The target was a bacterial HTH gntR-type domain-containing protein.

Target sequence: MLIEVDFNSSEAIYIQLRNQIILGIATSTIQEGDSLPSVRQLAETVGVNMHTVNKAYNVLKQEGFISLDKRRGAVIALDADKLKALEEMREQLRIILAKGCCKNITREEVHELVDEIFEEYRALV

Starting minibinder sequence: MNELVKKVIEAKNKEEFLKALKELMEYYEGKEDELDELFGEVIEYLKKVLGAKKHKGHFDPDALYMILMSEDPEPELLEEFLEEFFEVKNQ

Nothing was measured in the laboratory: every structure and outcome here is a computed prediction.

## Trial 1

The prediction was that Met69Phe strengthened binding, and the variant became the parent. The starting design had no reliable placement on the target, whereas Phe69, in binder helix 4, hydrogen-bonded through its backbone to target Asn54 and Asn58. Backbone bonds alone did not explain why the aromatic ring was favored.

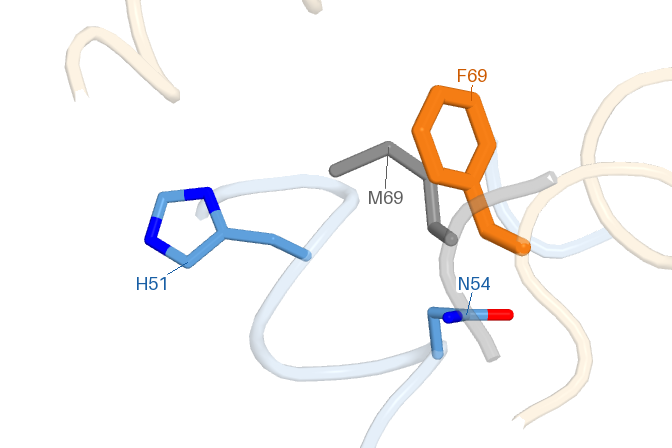
Met69Phe near target His51 and Asn54, with the old side chain gray, the new one orange and target residues blue. Dashes in these pictures mark polar contacts in a single prediction; the description keeps to bonds found in a majority of the models.

## Trial 2

The Asp62Lys variant was a far weaker predicted binder than the parent and was discarded. Asp62, in helix 4, had rested against target Ser38 and formed a salt bridge with target Arg40. With lysine, the binder could no longer be placed confidently, probably because attraction had become repulsion.

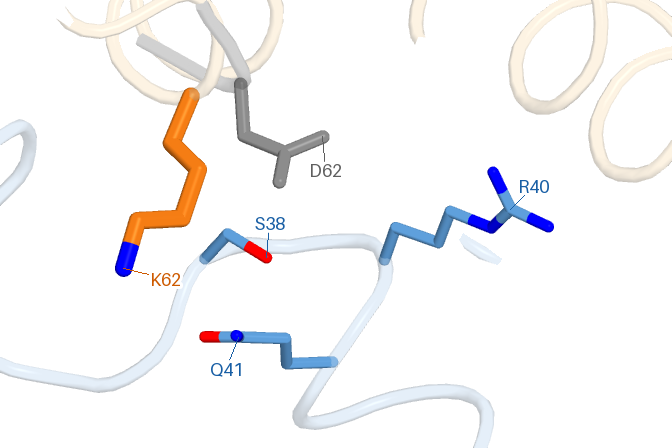
Asp62Lys with target Ser38, Arg40 and Gln41.

## Trial 3

Ala63Val + Glu71Asp improved predicted binding, and both edits were kept. In helix 4, Ala63 had only grazed the target, but the larger valine packed against target Lys70. Loop residue Asp71 retained glutamate's packing and backbone hydrogen bond with target Asn58, while binder Phe59 lost its packing on target Arg71. Valine's added nonpolar contact may have helped, but neither edit was tested alone.

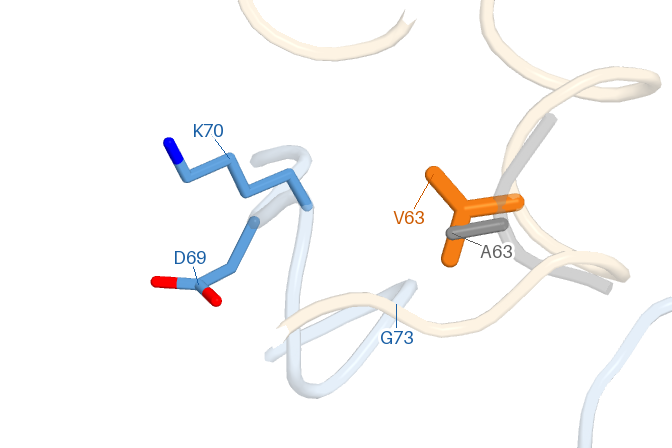
Ala63Val with target Asp69, Lys70 and Gly73.

## Trial 4

Leu77Glu was expected to weaken binding greatly and was rejected. Leu77, in helix 5, had packed against target Leu68 and Lys70, and the variant had no dependable docking position. This spot apparently needed a hydrophobic side chain, even with a positive charge nearby.

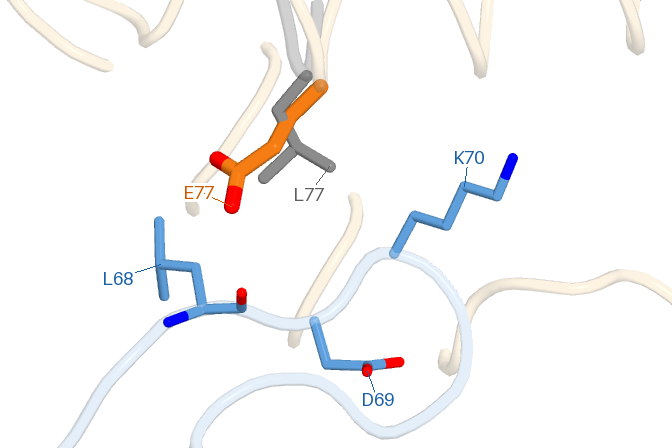
Leu77Glu, laid onto the parent's pose, with target Leu68, Asp69 and Lys70.

## Trial 5

Set against the parent, the Met66Ile variant was a much weaker binder in the model and was dropped. From helix 4, methionine had reached target Val39, Tyr57, Leu68 and Ala74. Isoleucine reached only Val39 and Leu68, suggesting that a shorter, branched side chain filled this hydrophobic patch poorly.

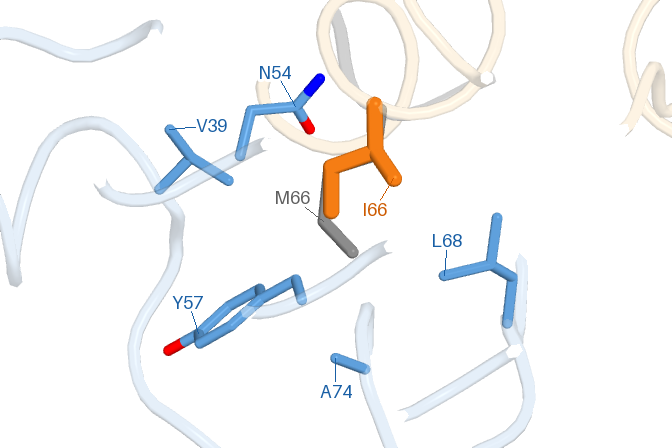
Met66Ile with target Val39, Asn54, Tyr57, Leu68 and Ala74.

## Trial 6

Val63Tyr + Pro73Asp + Glu79Trp sharply weakened predicted binding, so the parent stood. Tyrosine exchanged valine's packing on target Lys70 for contacts with target Ser38, Arg71, Arg72 and Gly73. Binder positions 73 and 79 made no lasting contact before or after. The ring may have been too bulky, although the other edits could have disturbed the binder's fold.

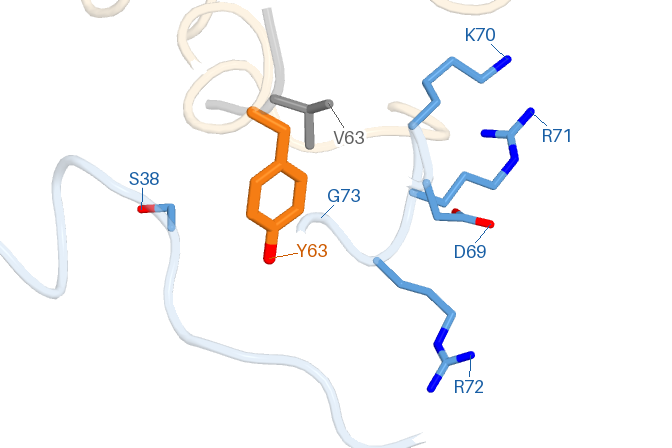
Val63Tyr with target Ser38 and Asp69 through Gly73.

## Trial 7

The prediction for Leu21Val was essentially unchanged binding, and the edit was not kept. Neither side chain at this helix 2 position engaged the target consistently, which probably explained the tolerance.

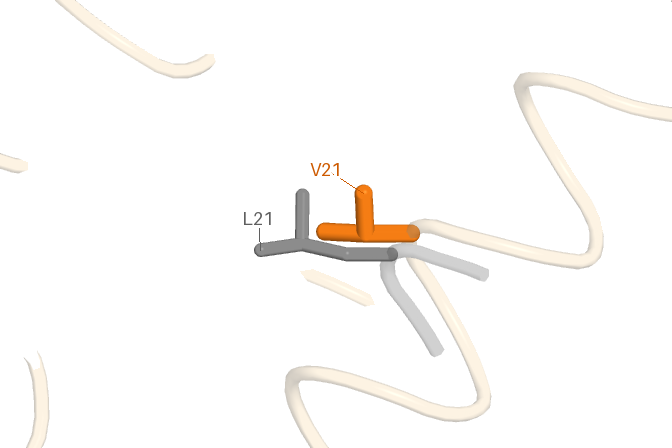
Leu21Val, with no target residue close enough to be drawn.

## Trial 8

The Asp36Glu + Phe59Arg variant was a weaker predicted binder than the parent and was set aside. In helix 3, Glu36 preserved aspartate's hydrogen bonds to the backbone of target Met50 and His51 but lost a further bond to His51. Loop residue 59 still only brushed target Lys70 and Arg71, now with a like charge. Binder Asp60 also lost its backbone pairing with target Lys70. Either edit could have been responsible.

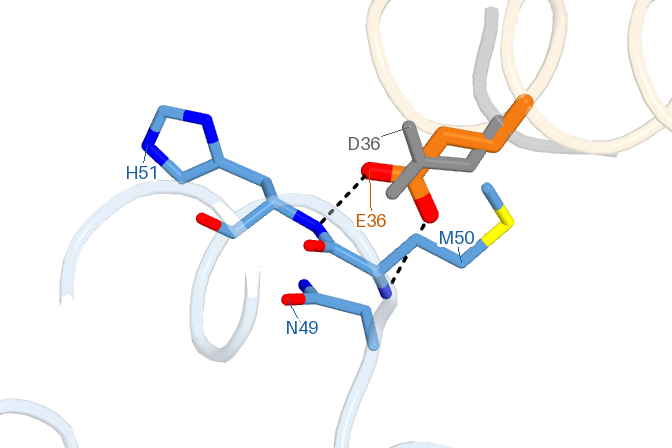
Asp36Glu with target Asn49, Met50 and His51.

## Trial 9

Ile67Val had no clear effect on predicted binding and was not adopted. Both side chains, in helix 4, merely skimmed target Leu68, so the missing methyl group presumably mattered little.

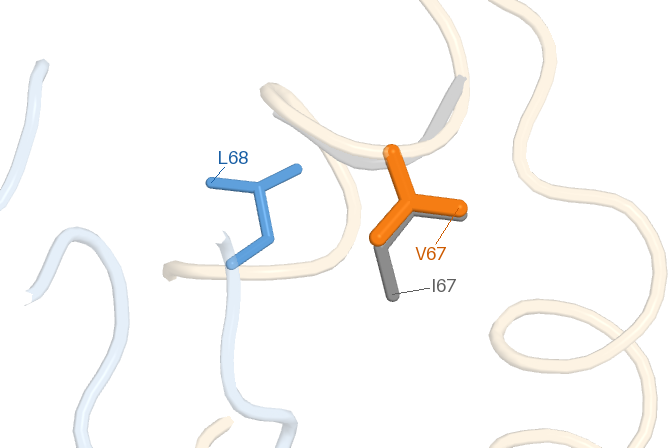
Ile67Val with target Leu68.

## Trial 10

The expectation was that Glu32Gln + Met66Leu weakened binding, and the parent was retained. Gln32, in helix 3, packed on target His51 as glutamate had, but binder Asp33 and Asp36 lost hydrogen bonds to target Asn49 and the Met50–His51 backbone. Leu66 kept three of methionine's partners but, like isoleucine, missed target Ala74. This again suggested that reach mattered, though the two edits were not separated.

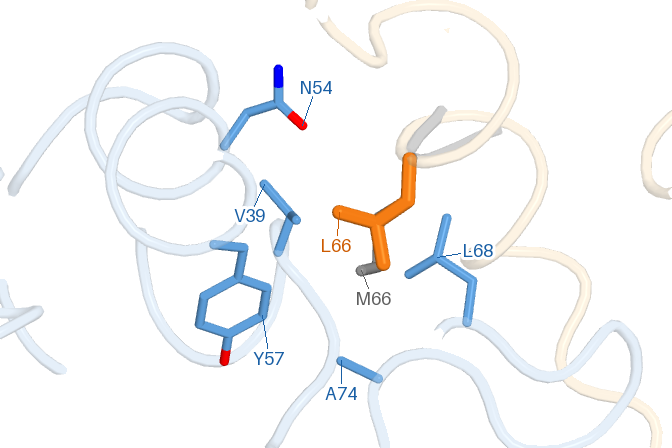
Met66Leu with target Val39, Asn54, Tyr57, Leu68 and Ala74.

## Trial 11

The Asp71Tyr variant was modelled as a far weaker binder than the parent and was rejected. Tyrosine gave up aspartate's packing and backbone bond with target Asn58, instead hydrogen-bonding to target His51 and packing on His51 and Lys55. Binder Asp36 lost a bond to that same histidine, so the ring may have disrupted a better arrangement.

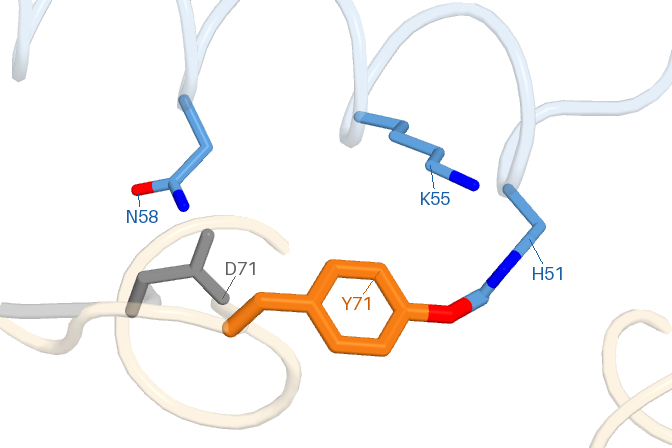
Asp71Tyr with target His51, Lys55 and Asn58.

## Trial 12

Phe39Met + Glu44Asp + Lys47Glu improved predicted binding, and all three helix 3 edits were carried forward. Binder position 39 made no persistent target contact in either form. Asp44 kept glutamate's salt bridge to target Arg40 but not its packing. Lys47 had placed a positive charge beside that arginine, which Glu47 touched only lightly. Relief of repulsion was a plausible, though unisolated, cause.

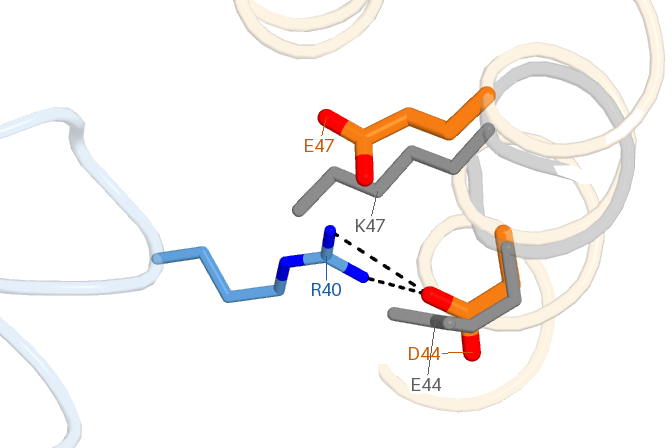
Glu44Asp + Lys47Glu with target Arg40.

## Trial 13

The prediction was that Tyr65Phe + Phe69Tyr + Asp71Glu greatly weakened binding, and none was kept. In helix 4, Phe65 packed on target Val39, Met50 and Asn54 as tyrosine had, while Tyr69 lost the backbone bond to Asn54. Glu71 kept its backbone bond to target Asn58 but lost aspartate's packing there and a hydrogen bond to target Gln62. These small losses may have added up, but no single edit could be blamed.

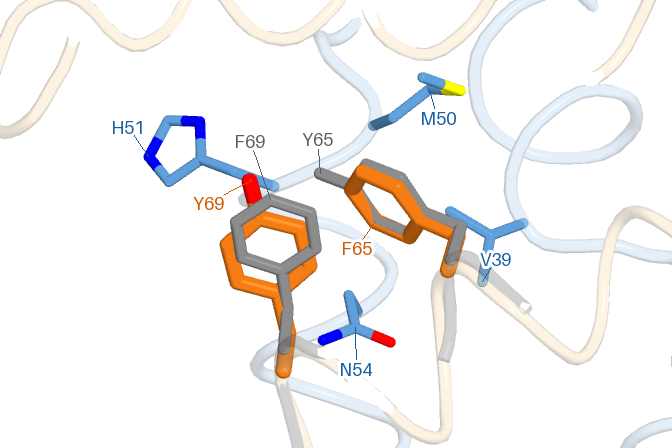
Tyr65Phe + Phe69Tyr with target Val39, Met50, His51 and Asn54.

## Trial 14

The Gly51Glu + Gly57Ser + His58Ser variant was predicted to bind about as well as the parent, which remained in place. Binder position 51 stayed out of steady contact. In the loop, Ser57 lost glycine's backbone bond to target Arg71, and position 58 still only grazed that residue. New packing by binder Asp36, Val63 and Met66 may have compensated.

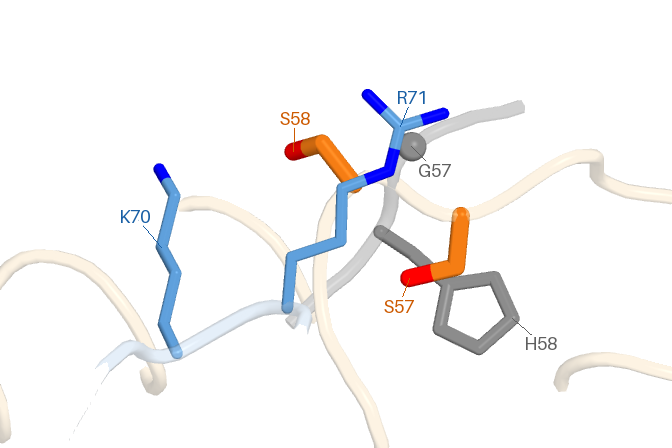
Gly57Ser + His58Ser with target Lys70 and Arg71.

## Trial 15

Gly40Ser + His58Ser + Phe81Met left predicted binding about the same and was not carried forward. Ser40, in helix 3, gained hydrogen bonds to target Arg40, Ser58 gained a backbone bond to target Arg71, and Met81, in helix 5, packed on target Lys70. The original residues had made little or no contact. Packing lost by binder Asp60 and Glu74 perhaps offset these additions.

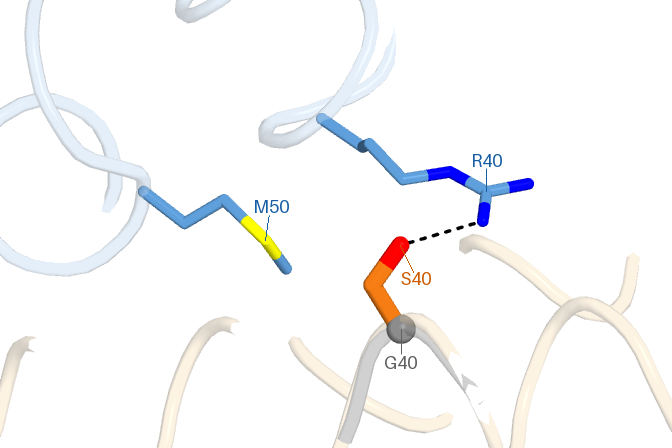
Gly40Ser with target Arg40 and Met50.

## Trial 16

Asp44Glu + Phe59Val was expected to strengthen binding, and both edits were kept. The restored Glu44 had only faint contact with target Arg40, losing aspartate's salt bridge, while Val59 packed on target Lys70 as phenylalanine had. The edited residues' contacts did not explain the gain. Elsewhere, binder Asp36, Asp62 and Asp72 gained contacts with target His51, Arg40 and Lys61, respectively.

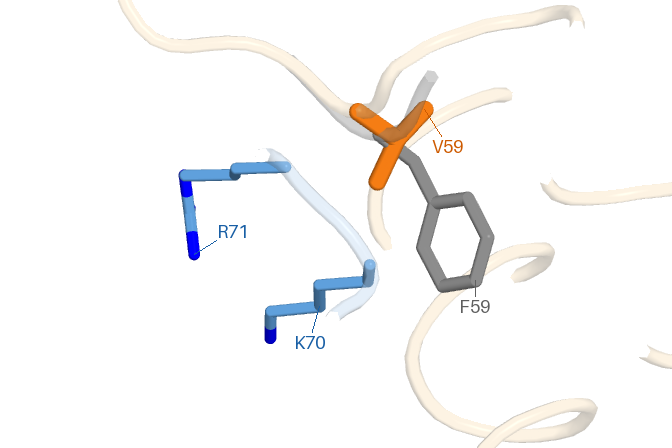
Phe59Val with target Lys70 and Arg71.

## What the predictions favored

The trial 16 variant was the best overall, with a confidently modelled interface and far better predicted binding than the start. Its net edits were Phe39Met + Lys47Glu + Phe59Val + Ala63Val + Met69Phe + Glu71Asp.

Final sequence: MNELVKKVIEAKNKEEFLKALKELMEYYEGKEDELDELMGEVIEYLEKVLGAKKHKGHVDPDVLYMILFSDDPEPELLEEFLEEFFEVKNQ

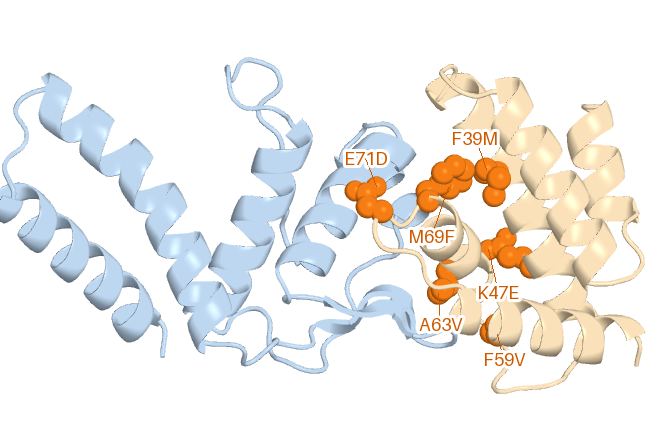
The final complex, with the target pale blue, the binder pale orange and side chains differing from the start as orange spheres.

The predictions favored a hydrophobic center on the binder: long, flexible Met66 against target Val39, Tyr57 and Leu68, with Leu77 also covering Leu68. Aromatic Tyr65 and Phe69 lay near target Asn54, and compact Val59 and Val63 met target Lys70.

Around this center, they favored acidic binder residues. Asp62 and Glu47 paired with target Arg40, Glu74 with target Lys61, and Glu80 and Glu84 with target Lys70, although those last three glutamates were never varied. Short aspartates suited binder position 36, at target Met50 and His51, and position 71, at target Asn58.

The changes to avoid were positive charge facing target Arg40, an acid at binder position 77, branched replacements for Met66, and tyrosine at binder position 71 or, less certainly, 63. Extra contacts alone did not ensure better predicted binding.